The site considered here on LolB, an outer-membrane lipoprotein from Alphaproteobacteria, poses a problem of mixed chemistry. Its helices and strands place hydrophobic side chains beside charges of both signs, so a binder must cover nonpolar surface without leaving buried polar groups unpaired.

The target sequence is: MPARSSSPTAHQIDWLRRGLGQPGGKLPLFDEKGQEIDRRTVRSCLKAGWAEPWFANPLKPDWLVCKLTDQGRAVIAD

The binder is an antibody Fv with the starting sequence: VH: QVQLVQSGAEVKKPGASVKVSCKAFGYTFTYYRIHWVRQAPGQGLEWVGWILPFEGFTNYAQKFQGRVTMTRDTSISTAYMELSRLRSDDTAVYYCARLDSGTSSLDIWGQGTMVTVSS VL: DIQMTQSPSSVSASVGDRVTIACRASESISNYLNWYQQRPGKAPQLLIYAASSLHSGVPSRFSGSGSGTDFTLTINSLQPEDFATYYCQQVVLNPLTFGGGTKLEIK

Binder residues carry the prefix HC or LC for the heavy or light chain, and unprefixed residues belong to the target. Numbering is sequential along each chain, not by an antibody scheme. Each candidate is made from, and compared with, the best design so far, called the incumbent. All structures and binding changes are computed, not measured.

## Candidate 1: LC position 32

Once Y to R at LC position 32 is introduced, the predicted interaction with the target weakens. LC Y32 rests against D70 and A74, whereas the arginine variant cannot be placed reliably. A positive charge near D70 apparently does not make up for the ring, though this remains an inference.

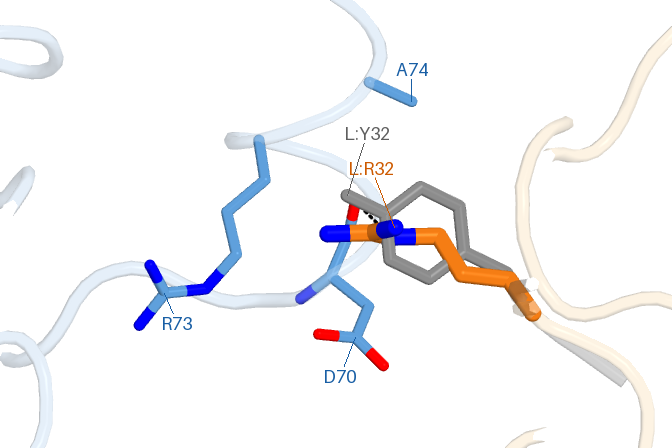
Y to R at LC position 32, with the old side chain in gray, the new in orange, and target D70, R73 and A74 in blue. Each close-up shows one of several predicted models, with close polar atoms joined by dashes; a bond that most other predictions lack is treated as absent in the text.

## Candidate 2: HC position 103

T to S at HC position 103 leaves the Fv, by prediction, about as good a binder. Either residue only grazes D70, so the methyl group seems dispensable. HC S104 loses its hydrogen bond to the D70 backbone at no evident cost, and the incumbent stays.

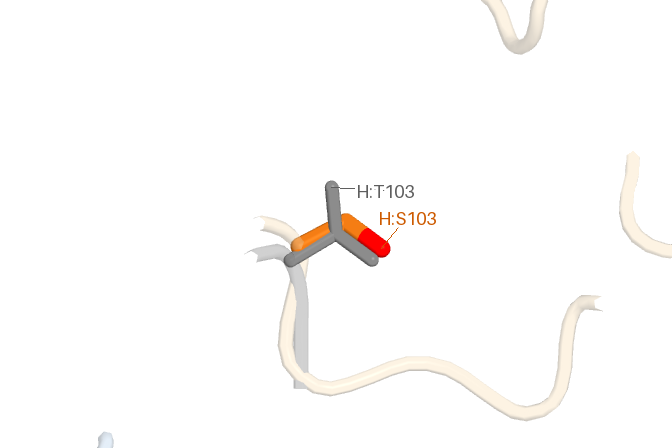
T to S at HC position 103, with no target residue near enough to be drawn.

## Candidate 3: HC position 33

With R to D at HC position 33, binding is expected to decrease relative to the incumbent. HC R33 hydrogen-bonds to the backbone of L46 and A51 and forms a salt bridge with E52. The variant's geometry is uncertain, but aspartate is shorter, cannot donate those bonds and would probably repel E52.

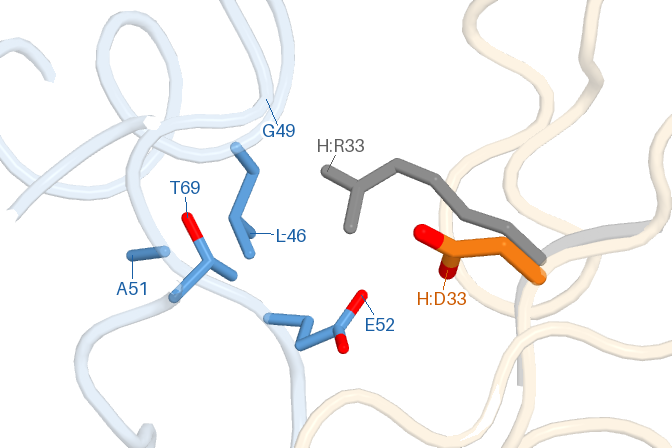
R to D at HC position 33, laid onto the incumbent's pose beside target L46, G49, A51, E52 and T69.

## Candidate 4: HC position 104

Of the incumbent and the variant with S to N at HC position 104, the better predicted binder is the incumbent. HC S104 sits against D70, hydrogen-bonding to its side chain and backbone. Asparagine yields no dependable pose; although polar, it may be too large for so close an approach.

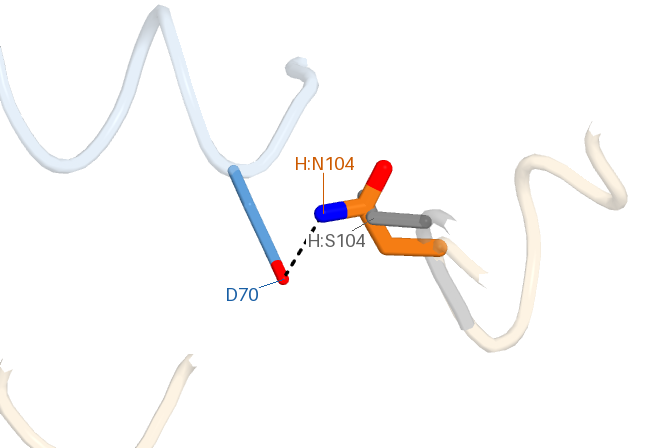
S to N at HC position 104, beside target D70.

## Candidate 5: HC position 54

If F to Y at HC position 54 is introduced, the computed verdict is essentially no change. Both rings lie against P53 and L64, and the added hydroxyl finds no partner on the target. Phenylalanine is retained.

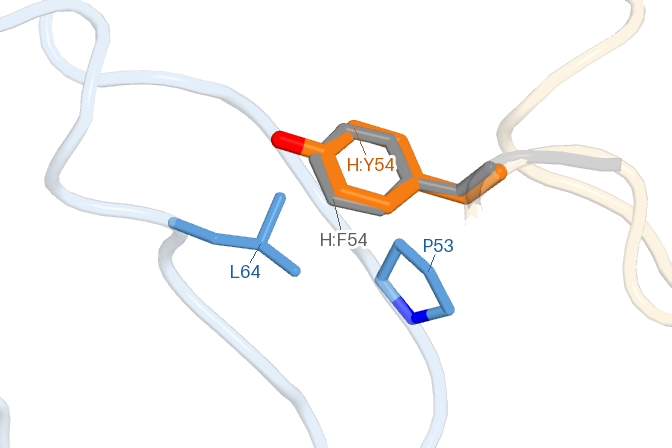
F to Y at HC position 54, with target P53 and L64.

## Candidate 6: HC position 31

Under Y to M at HC position 31, predicted binding is better, and the variant becomes the incumbent. HC Y31 covers P53, W54 and F55 and hydrogen-bonds to the A56 backbone. HC M31 lies against P53, F55 and A56 without that bond, and HC S104 also loses its bond to the D70 backbone. The contacts alone do not explain the gain, though a flexible nonpolar chain may fit this hydrophobic strand more closely.

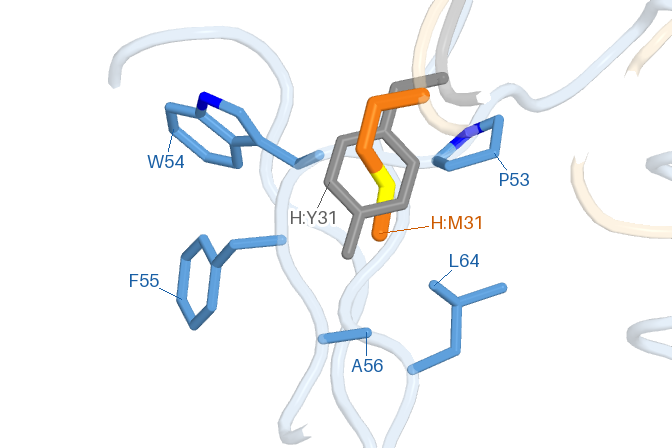
Y to M at HC position 31, with target P53, W54, F55, A56 and L64.

## Candidate 7: HC position 101

Once S to R at HC position 101 is introduced, the modelled interaction strengthens, and the mutation is kept. Serine touches E52 and K67. Arginine keeps the E52 contact, reaches W54 and hydrogen-bonds to the backbone of P53 and W54, while its own backbone bonds to K67. Its greater reach along the strand plausibly accounts for the gain.

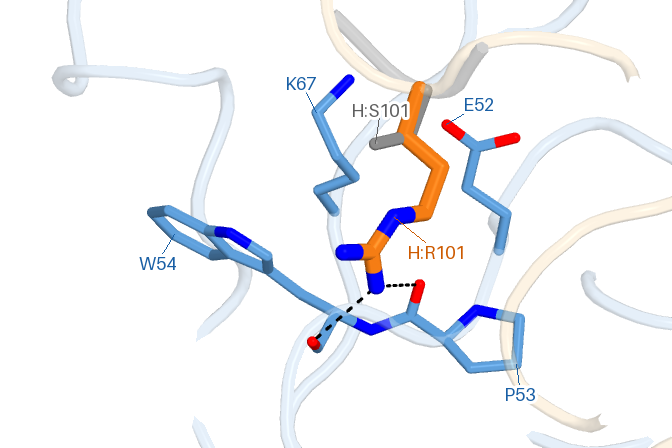
S to R at HC position 101, with target E52, P53, W54 and K67.

## Candidate 8: HC position 99

L to Q at HC position 99 makes the Fv a stronger predicted binder and is carried forward. Leucine only brushes E52, and glutamine is similarly peripheral to E52 and T69. Meanwhile HC R33 gains contact with G49 but loses its salt bridge to E52. An amide may suit these polar surroundings better, but the contacts give no clear explanation.

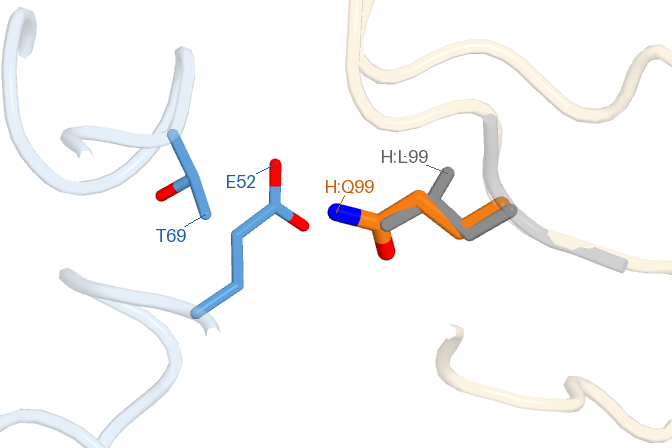
L to Q at HC position 99, near target E52 and T69.

## Candidate 9: LC position 93

With L to K at LC position 93, binding is expected to stay roughly level with the incumbent, which is retained. Leucine leans on R4, whereas lysine merely skims Q71. The R4 contact therefore appears to contribute little.

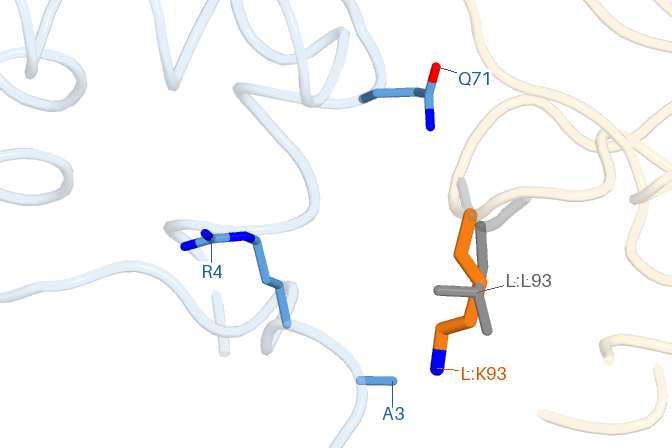
L to K at LC position 93, with target A3, R4 and Q71.

## Candidate 10: HC position 101

Of the incumbent and the variant with R to I at HC position 101, neither is predicted to bind clearly better, so arginine stays. Isoleucine still meets E52 and W54 but lacks arginine's hydrogen bonds. Elsewhere, HC Q99 and the HC G102 backbone gain bonds to E52, while HC M31 loses contact with W54 and HC R33 with G49. Packing may matter more here than charge, or the new bonds may offset the losses.

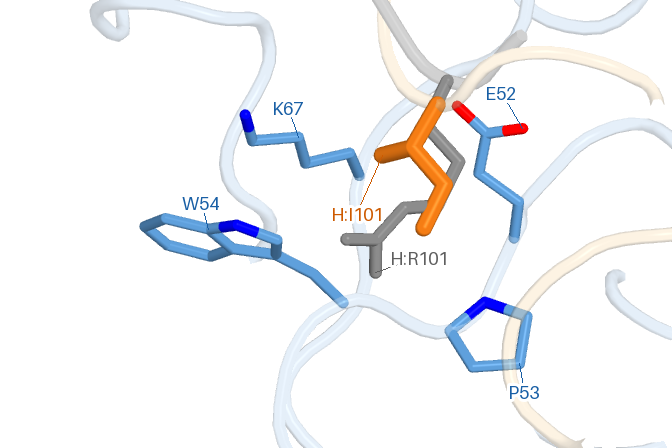
R to I at HC position 101, with target E52, P53, W54 and K67.

## Candidate 11: HC position 104

If S to K at HC position 104 is introduced, the computed verdict is severe impairment. The incumbent's serine fits against D70 and bonds to its backbone, while the lysine variant has no trustworthy pose. Lysine could in principle pair with D70, so this result, like that for asparagine, suggests a limit on size.

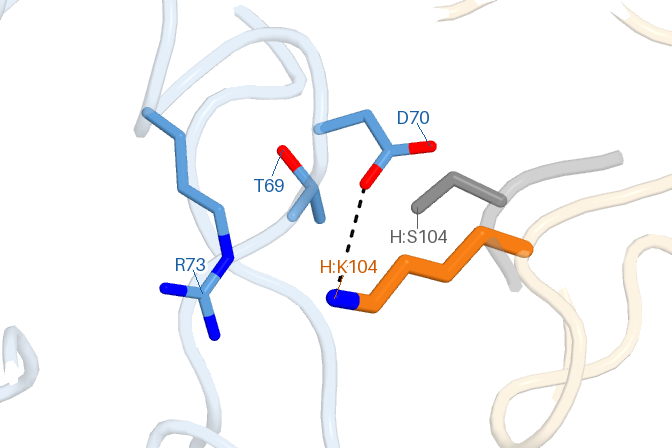
S to K at HC position 104, with target T69, D70 and R73.

## Candidate 12: HC position 33

Under R to F at HC position 33, predicted binding is far worse. The arginine now touches G49 and still bonds to the backbone of L46 and A51. Phenylalanine cannot be positioned with confidence, and its side chain has no hydrogen-bond donor. Since the incumbent already lacks the E52 salt bridge, the backbone bonds are probably arginine's main contribution.

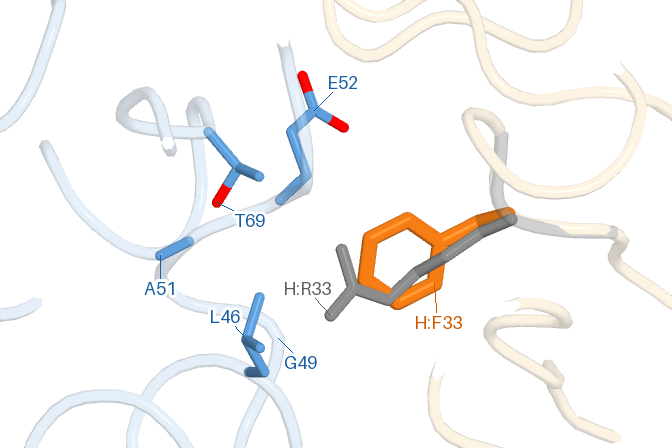
R to F at HC position 33, laid onto the incumbent's pose beside target L46, G49, A51, E52 and T69.

## Candidate 13: HC position 57

Once F to D at HC position 57 is introduced, the predicted interaction weakens. The ring spans R43, L46 and K47 on a helix. Aspartate forms a salt bridge with R43 and still touches K47 but gives up L46, and HC R101 loses its backbone bond to K67. The new ion pair seemingly cannot repay the lost nonpolar contact, perhaps because HC E55 already engages R43.

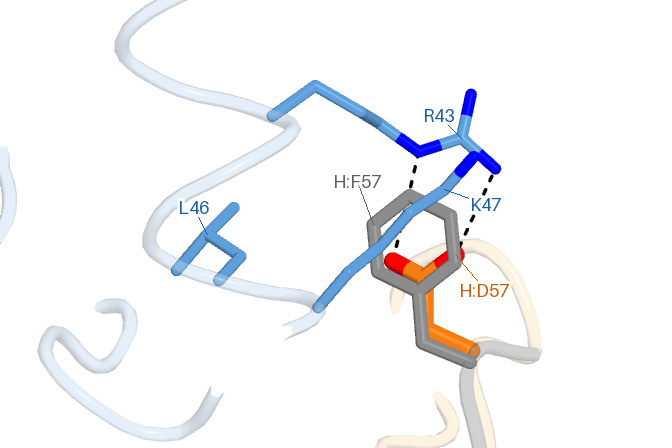
F to D at HC position 57, with target R43, L46 and K47.

## Candidate 14: LC position 32

Y to I at LC position 32 leaves the Fv a weaker predicted binder. The incumbent's tyrosine covers D70, R73 and A74, and isoleucine misses R73. HC M31 also loses contact with W54, and HC R101 its bond to the P53 backbone. Taken with the arginine variant, this suggests that the helix face prefers a broad, flat ring.

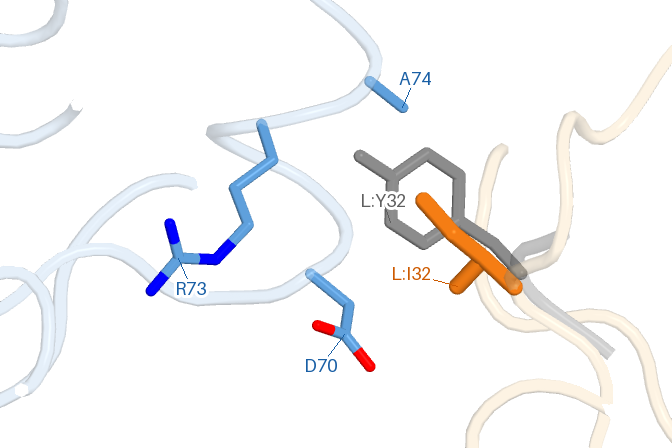
Y to I at LC position 32, with target D70, R73 and A74.

## Candidate 15: HC position 101

With R to W at HC position 101, binding is expected to decrease relative to the incumbent. Tryptophan contacts E52, W54 and K67 and keeps the bond to K67, but not those to the P53 and W54 backbone. HC Q99 gains a bond to E52, and HC R33 parts from G49. Isoleucine tolerates similar losses, so the indole's bulk may be the difficulty.

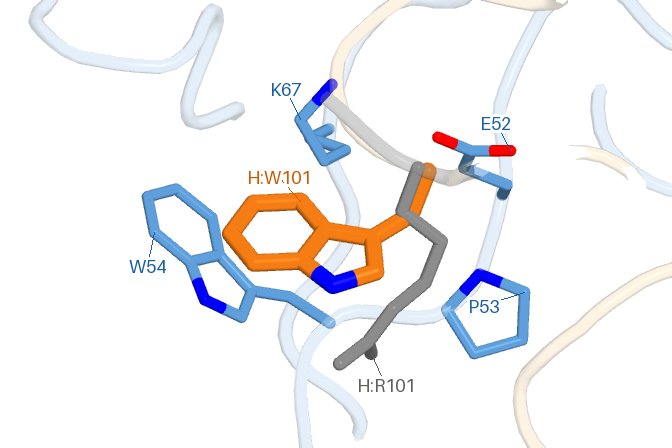
R to W at HC position 101, with target E52, P53, W54 and K67.

## Candidate 16: HC position 54

Of the incumbent and the variant with F to W at HC position 54, neither is the clearly better predicted binder, and phenylalanine stays. Tryptophan preserves the contacts with P53 and L64 and adds A56 without evident benefit. As with tyrosine, enlarging the aromatic side chain seems to add little.

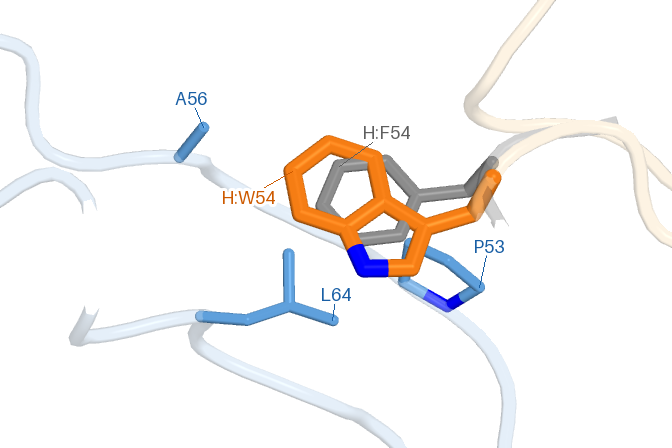
F to W at HC position 54, with target P53, A56 and L64.

## The resulting design and the demands of the site

The best design is candidate 8, which combines Y to M at HC position 31, L to Q at HC position 99 and S to R at HC position 101. Its interface is modelled with confidence, and it is predicted to bind far better than the starting Fv.

Its sequence is: VH: QVQLVQSGAEVKKPGASVKVSCKAFGYTFTMYRIHWVRQAPGQGLEWVGWILPFEGFTNYAQKFQGRVTMTRDTSISTAYMELSRLRSDDTAVYYCARQDRGTSSLDIWGQGTMVTVSS VL: DIQMTQSPSSVSASVGDRVTIACRASESISNYLNWYQQRPGKAPQLLIYAASSLHSGVPSRFSGSGSGTDFTLTINSLQPEDFATYYCQQVVLNPLTFGGGTKLEIK

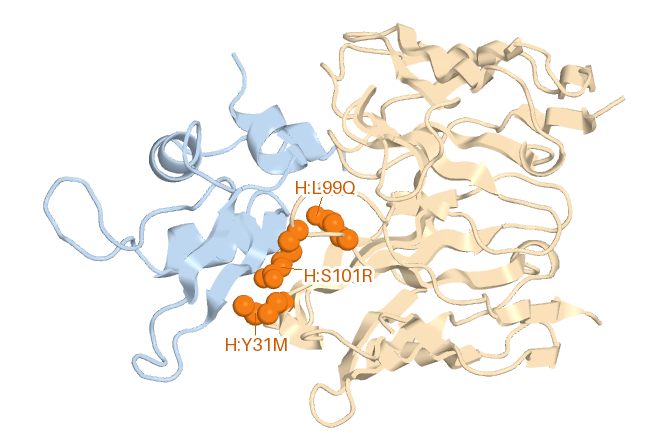
The final complex, with the target in pale blue, the binder in pale orange and the side chains that differ from the start as orange spheres.

Along the target's strand from A51 to A56, the predictions favor methionine over tyrosine at HC position 31 and accept any of the aromatic rings tried at HC position 54. At HC position 101 they favor a side chain that reaches W54 without tryptophan's bulk, either arginine or isoleucine. Glutamine is preferred to leucine at HC position 99, for less certain reasons.

Toward the helices, they favor arginine at HC position 33 to bond to the target backbone, phenylalanine at HC position 57, tyrosine at LC position 32 and a small serine at HC position 104. The changes to avoid are removing the hydrogen-bond donors at HC position 33, enlarging HC position 104, and giving up either helix-facing ring, even for an apparently complementary charge.